# Shaping a minibinder against a DUF6292 protein

The target is a DUF6292 domain-containing protein from Actinomycetes, possibly just one domain of it, with this sequence: MVRMDELTVGLAGYVQAVAEQVGVPPEGTEFEVSDTATAYLGLAEGAGRDLMLLWNEVHGWSIAVETDPTEPPVVLAQLGVSLVPPPRAVARFVEDVLAGRRGSDRPAVDDGRDALTARLRPYVRDRD

Its binding site spans several strands and their neighboring loops. Against it we start with a 63-residue minibinder: SKYKYKRILFYKDKIEYDEDGNEIDIMIKLYLVEDEDGNEKLLEVKRTEVNGVVIIEETPLKQ

Modelled complex:
């Protein structure tokens, strides 16, 4: 039996919970835990451009628009405050940005992998 | 580019440092693309920037 890392299992559950609230199907999501932990959710709506909801363990959630394959995406806003806010708070952030109600916020503060793992522990699911 | 970009699938960035302490900004994207023969492939696009010098690398992956 292969044991998955608690951080990986927690992040997988968290990304899925956020995707459910934002309305992104599983095939529109990806995450990775390596030297850095990251997640990507492809948003279906946007003003004729590819919008994405991004997360990383250093800065937390942001919304960006893809413009050119060889350039960084243009960041529209950052949620800030916490690396692991409730999924509904992330969904509200997305709604606000798409409605034009919010400007940029400062990124979230990273306090290390042990703290991140603890914040993600409620999202660890016993998958049977 | 010899690829037709269809859809972005994944994005991440990170910062590394070389032996001299220079900051290396790394961006990695995964794309679904179509090659010259019309076959769909996965393409990794890596952008590395150091001291204002940008290098772009495209690496096809098996789908």

The target's strands present Glu30, Glu32, Thr38, Tyr40 and Met52, and an acidic, proline-rich loop runs from Glu66 to Pro73. Every structure and binding outcome here is computed rather than measured. Each variant is compared with its parent, the best design up to that point.

## The contacts along the target's loop

Binder Met27 rests against target Glu71 and Pro72. Would swapping the parent for the Met27 to Asn variant improve our hit? No, the prediction is a setback. Asn holds no steady contact and the pose shifts, probably because a short polar side chain covers the proline poorly.

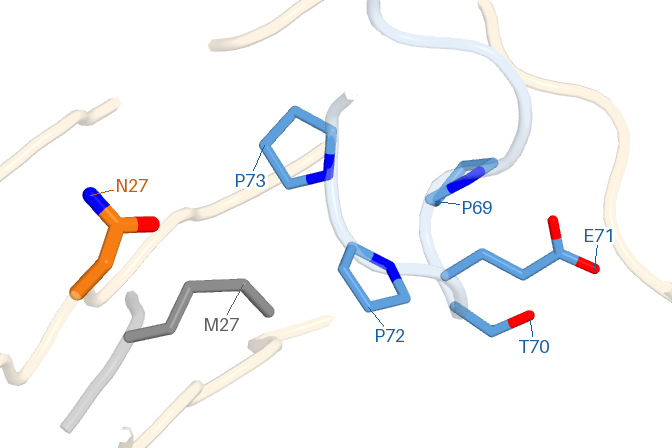
Met27 to Asn, with the old side chain gray, the new one orange and target residues Pro69 through Pro73 blue. Each close-up shows one of several predicted models, with close polar atoms joined by dashes; the text counts only contacts that most of the models share.

Binder Lys29 forms a salt bridge with target Glu66 and hydrogen bonds to the backbone of Asp68, Pro69 and Glu71. What's the likely effect of Lys29 to Glu? Likely a large loss in binding. No reliable pose emerges. A carboxylate cannot donate those hydrogen bonds, and the acidic loop presumably repels it.

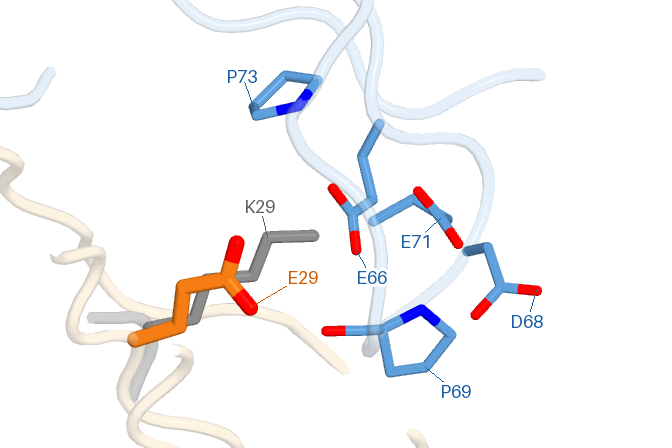
Lys29 to Glu, laid onto the parent's pose beside target Glu66, Asp68, Pro69 and Glu71.

Binder Tyr31 hydrogen bonds to target Glu66 and leans on Pro69. If I drop Tyr31 to Arg from the panel, do I miss a better binder? No, drop it; predicted binding falls steeply. The binder cannot be placed with confidence, suggesting that positive charge is no substitute for a ring here.

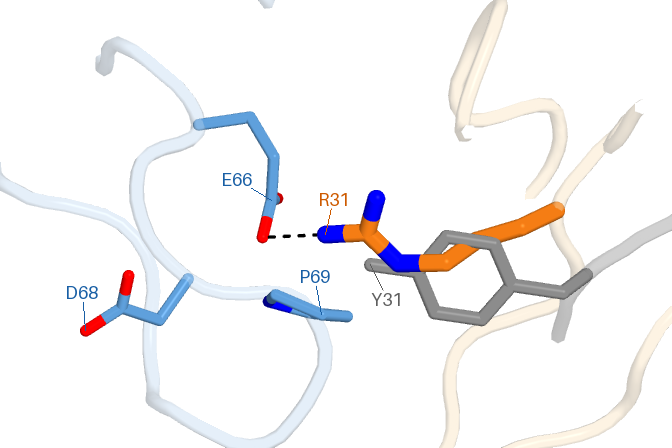
Tyr31 to Arg, with target Glu66, Asp68 and Pro69.

## The binder's first strand

Binder Lys4 has no steady partner on the target. Would the Lys4 to Ile variant improve our hit? Yes, it is a predicted improvement, and it becomes the parent. Ile4 has no partner either, but binder Lys14 gains a salt bridge with target Asp35 and binder Val45 meets target Thr70, although binder Glu16 also nears the like-charged Asp35. Isoleucine favors strands and may steady this one.

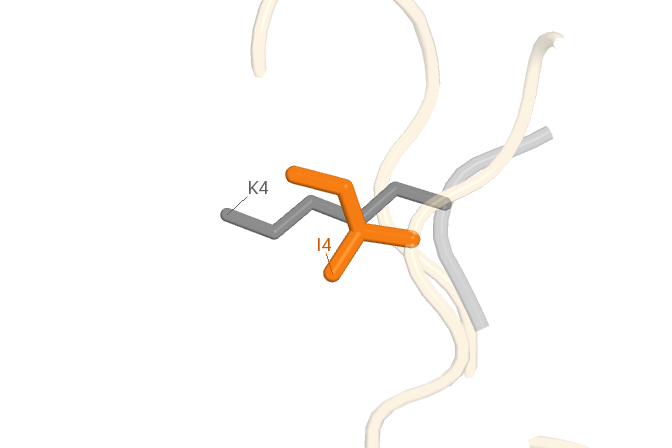
Lys4 to Ile, with no target residue close enough to draw.

Binder Lys12 lies against target Thr38 and forms a salt bridge with Glu32. What should we expect from Lys12 to Tyr? Likely much weaker binding. Tyr still touches Glu32, but the salt bridge disappears, as does the one made by binder Lys14. Charge pairing appears to matter on this side.

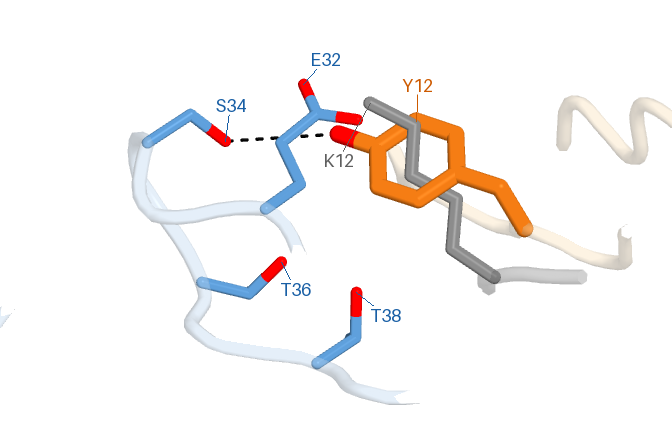
Lys12 to Tyr, near target Glu32, Ser34 and Thr38.

Binder Arg7 makes no steady target contact. Would dropping Arg7 to Glu mean missing a better binder? No, modelled binding declines sharply. Glu7 finds no partner, binder Phe10 leaves target Tyr40, and binder Lys29 loses its salt bridge. Reversing a charge near so acidic a surface may cause repulsion even without contact.

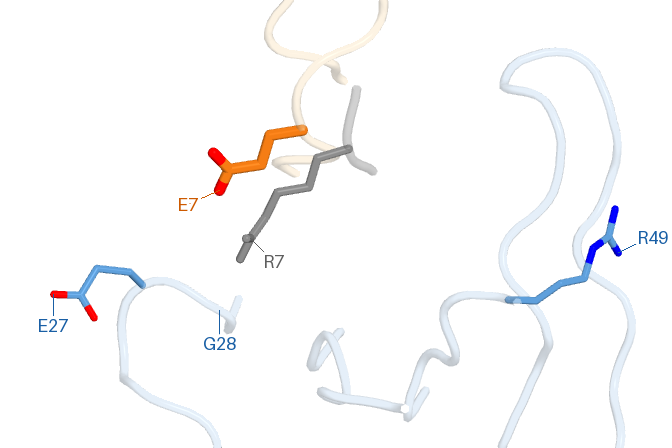
Arg7 to Glu, with target Glu27, Gly28 and Arg49.

## Around target Thr70 and Pro72

Binder Ile56 sits against target Thr70. Would trading the parent for Ile56 to His help? No, it is a computed setback. His still touches Thr70, but binder Val45 and Arg47 lose their hold on that residue, so the more polar ring may disturb the local fit.

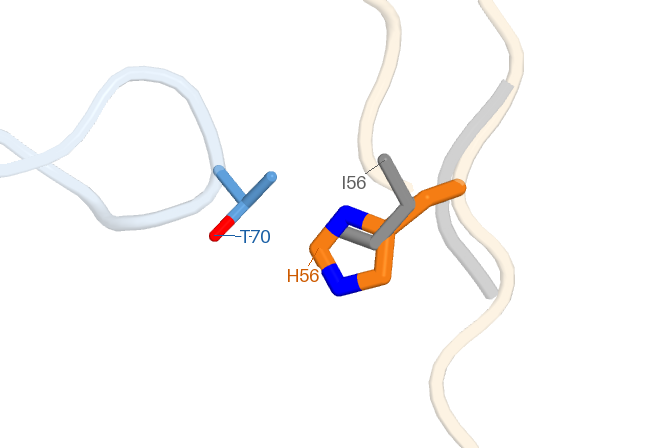
Ile56 to His, beside target Thr70.

Back at binder Met27, which touches target Glu71 and Pro72, what's the likely effect of Met27 to Tyr? Likely a gain in binding, and the mutation is carried forward. Tyr27 contacts only Pro72, while binder Lys29 trades one backbone hydrogen bond for packing against target Pro69 and Pro73. Aromatic rings stack well on proline, which could explain why Tyr helps where Asn does not.

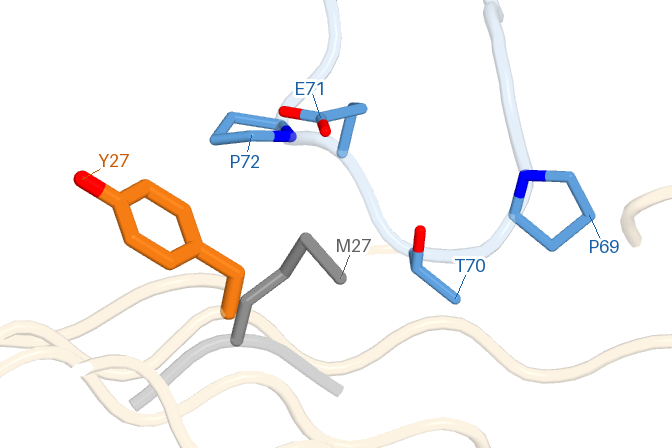
Met27 to Tyr, with target Pro69 through Pro72.

## Across the target's sheet and loop

Binder Ile8 touches target Met52 and Glu66, while binder Ile15 and Leu30 lack steady contacts. I'm tempted to drop the variant combining Ile8 to Leu, Ile15 to Val and Leu30 to Ile; would I miss a better binder? Yes, keep it; it is predicted to bind better and becomes the parent. Leu8 now meets target Tyr40 and Glu66. Binder Lys29 gains a hydrogen bond to target Thr67, though it and Tyr31 lose their polar links to Glu66. No single mutation can take the credit.

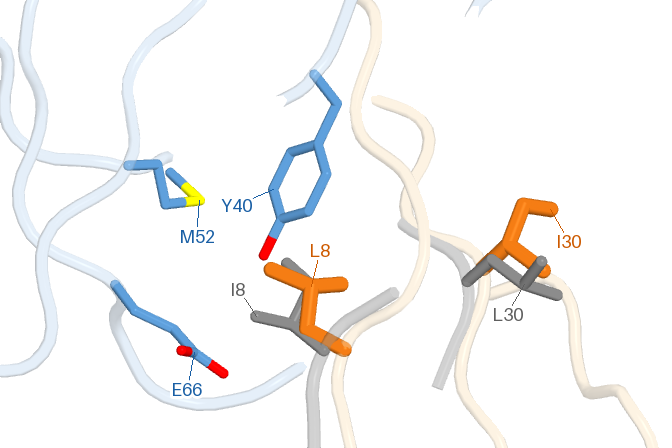
Ile8 to Leu and Leu30 to Ile, with target Tyr40, Met52 and Glu66.

Binder Ile56 still rests on target Thr70. Would the Ile56 to Lys variant improve our hit? No, the prediction is a major setback. Lys keeps that contact and adds a salt bridge with target Glu71, so the contacts don't explain the loss. Together with His, it suggests a preference for a nonpolar side chain.

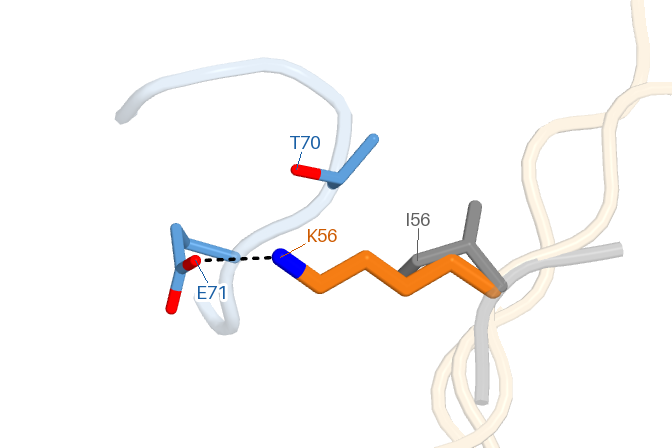
Ile56 to Lys, beside target Thr70 and Glu71.

Binder Asp13 only grazes target Asn56. What is Asp13 to Thr likely to do? Likely weaken binding. Thr hydrogen bonds to Asn56 and, through its backbone, to target Thr38, but binder Phe10, Lys29 and Val45 each lose a packing contact. The new bonds may come at the expense of fit elsewhere.

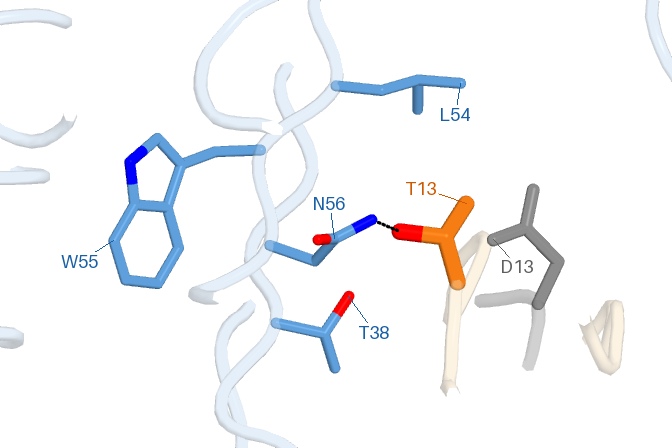
Asp13 to Thr, near target Thr38, Leu54 and Asn56.

Binder Phe10 covers target Glu30, Phe31, Glu32, Thr38 and Tyr40; binder Tyr31 touches target Pro69, and binder Lys46 has no steady partner. Would skipping the combination of Phe10 to Lys, Tyr31 to Phe and Lys46 to Arg cost us a better binder? No, computed binding is far weaker. Lys10 pairs with Glu32 but covers less surface, the binder's new Phe31 keeps Pro69, and Arg46 stays unengaged. Losing the Phe10 ring is a plausible cause, though it is not tested alone.

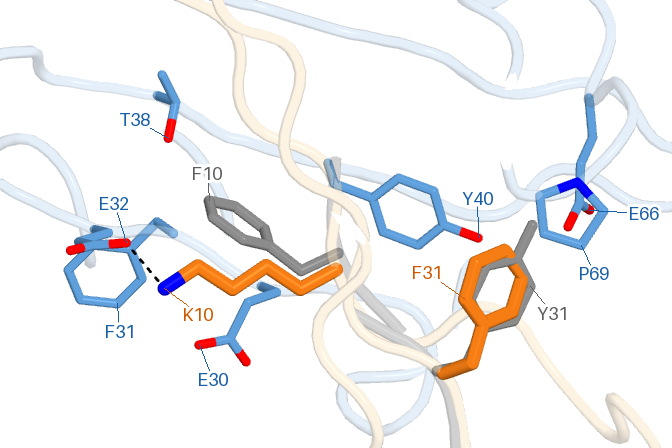
Phe10 to Lys and Tyr31 to Phe, with target Glu30, Glu32, Tyr40 and Pro69.

## Around target Tyr40

Binder Leu8 contacts target Tyr40 and Glu66, binder Leu9 brushes target Glu30 and Tyr40, and binder Asp13 skims target Asn56. Would a variant with Leu8 to Gly, Leu9 to Ile and Asp13 to Asn beat the parent? No, it is a large predicted setback. Gly8 loses its contacts, Ile9 only brushes Tyr40, and Asn13 hydrogen bonds to Asn56. Glycine removes packing and may loosen the strand, but the three effects cannot be separated.

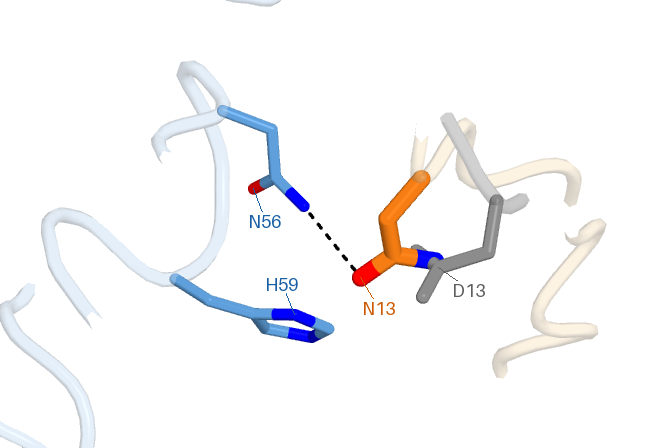
Asp13 to Asn, near target Asn56 and His59.

What's the likely effect of Leu8 to Val alone, at that same contact with target Tyr40 and Glu66? Likely a large loss in binding. Val touches target Met52 and Glu66 and makes a backbone hydrogen bond to Tyr40. Binder Lys29 regains Glu66 but gives up target Thr67 and Pro69. The shorter side chain may seat the binder less favorably.

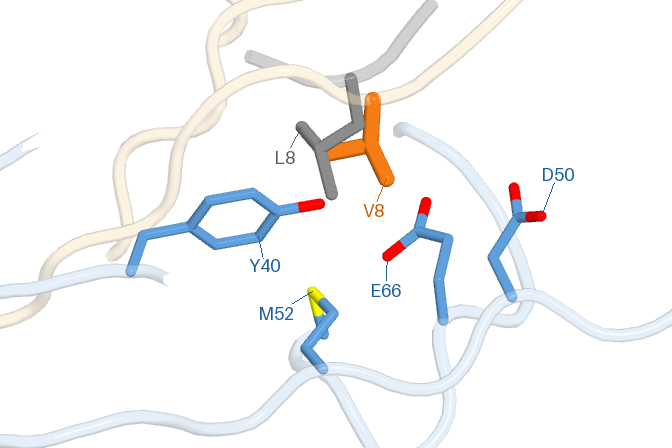
Leu8 to Val, with target Tyr40, Met52 and Glu66.

If I discard Leu8 to Tyr, which replaces the same leucine, do I miss a better binder? No, expected binding drops heavily. Tyr touches target Met52 and Glu66 but, like Val, no longer packs against Tyr40. The position seems sensitive to both size and shape.

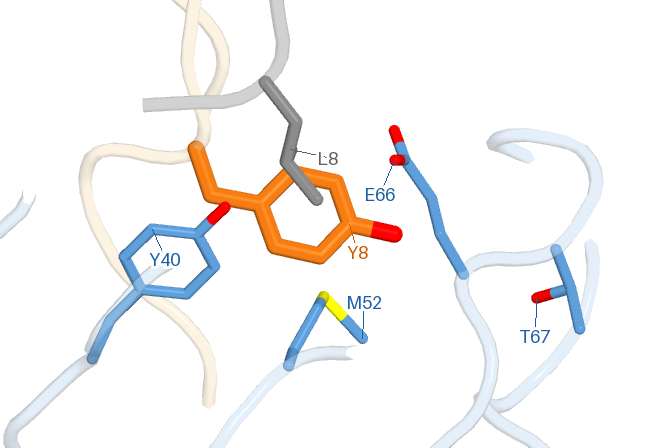
Leu8 to Tyr, with target Tyr40, Met52, Glu66 and Thr67.

## The flanks of the interface

Binder Lys12 engages target Glu32 and Thr38, while binder Val45 and Ile56 share target Thr70. Would combining Lys12 to Arg, Val45 to Leu and Ile56 to Val improve our hit? No, the modelled result is a severe setback. Arg12 keeps the salt bridge and bonds to target Ser34, Leu45 and Val56 both touch Thr70, and Leu45 adds target Pro69. Binder Phe10, however, slips off Glu32 and Thr38. That may contribute, but the responsible mutation is unknown.

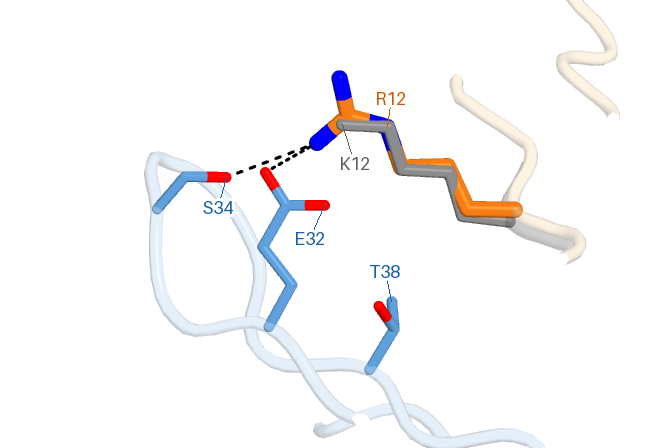
Lys12 to Arg, near target Glu32, Ser34 and Thr38.

Binder Arg47 hydrogen bonds to the backbone of target Thr70, pairs with Glu71 and lies against Pro72. What's the likely effect of Arg47 to Pro? Likely a loss in binding. All those contacts vanish, presumably because proline lacks the reach and charge; it may also distort the strand.

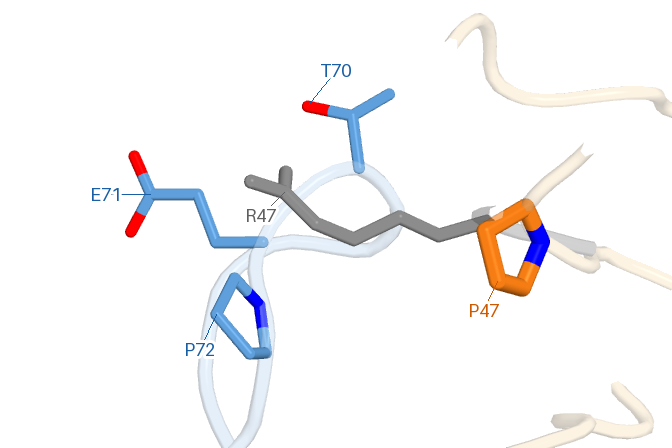
Arg47 to Pro, with target Thr70, Glu71 and Pro72.

Binder Arg7 now grazes target Glu27 and Gly28, binder Leu8 meets target Tyr40 and Glu66, and binder Tyr27 covers target Pro72. Would leaving out the combination of Arg7 to Ala, Leu8 to Phe and Tyr27 to Glu forfeit a better binder? No, predicted binding is far poorer, with no dependable pose. Extra bulk at position 8 and a more negative charge could both contribute.

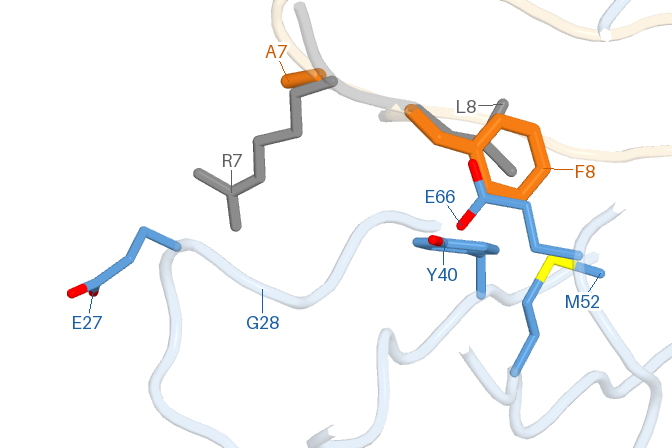
Leu8 to Phe and Arg7 to Ala, laid onto the parent's pose near target Glu27, Gly28, Tyr40 and Glu66.

## The whole interface

The best design carries Lys4 to Ile, Ile8 to Leu, Ile15 to Val, Met27 to Tyr and Leu30 to Ile. It is predicted to bind far better than the start, through a confidently modelled interface.

Its sequence is: SKYIYKRLLFYKDKVEYDEDGNEIDIYIKIYLVEDEDGNEKLLEVKRTEVNGVVIIEETPLKQ

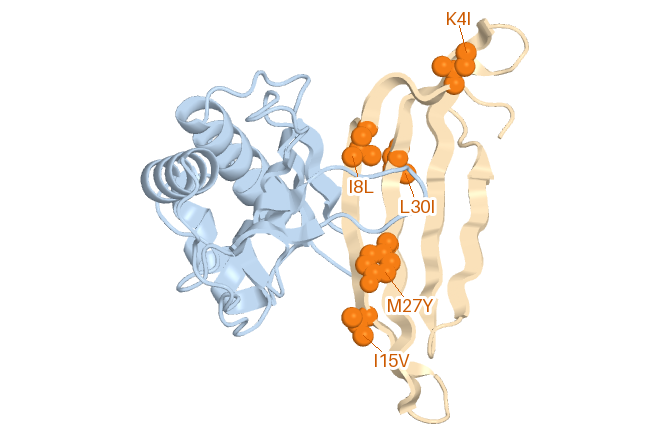
The final complex, with the target pale blue, the binder pale orange and side chains that differ from the start as orange spheres.

Against the target's strands, the predictions favor leucine at binder position 8 and, less certainly, a broad aromatic ring at 10, both reaching target Tyr40. Binder Lys12 and Lys14 supply positive partners for target Glu32 and Asp35. Binder Tyr5 and Tyr11 add packing, though neither is varied.

Along the target's loop, they favor rings at binder positions 27 and 31 against target Pro72 and Pro69, binder Lys29 and Arg47 to bond with the loop's backbone, and nonpolar Ile56 against target Thr70. Outside the main contacts, they prefer isoleucine at binder position 4 and arginine at 7.

The predictions argue against acidic residues at binder positions 7 and 29, a smaller or bulkier side chain at 8, polar replacements at 56, and new hydrogen bonds gained at the cost of existing packing.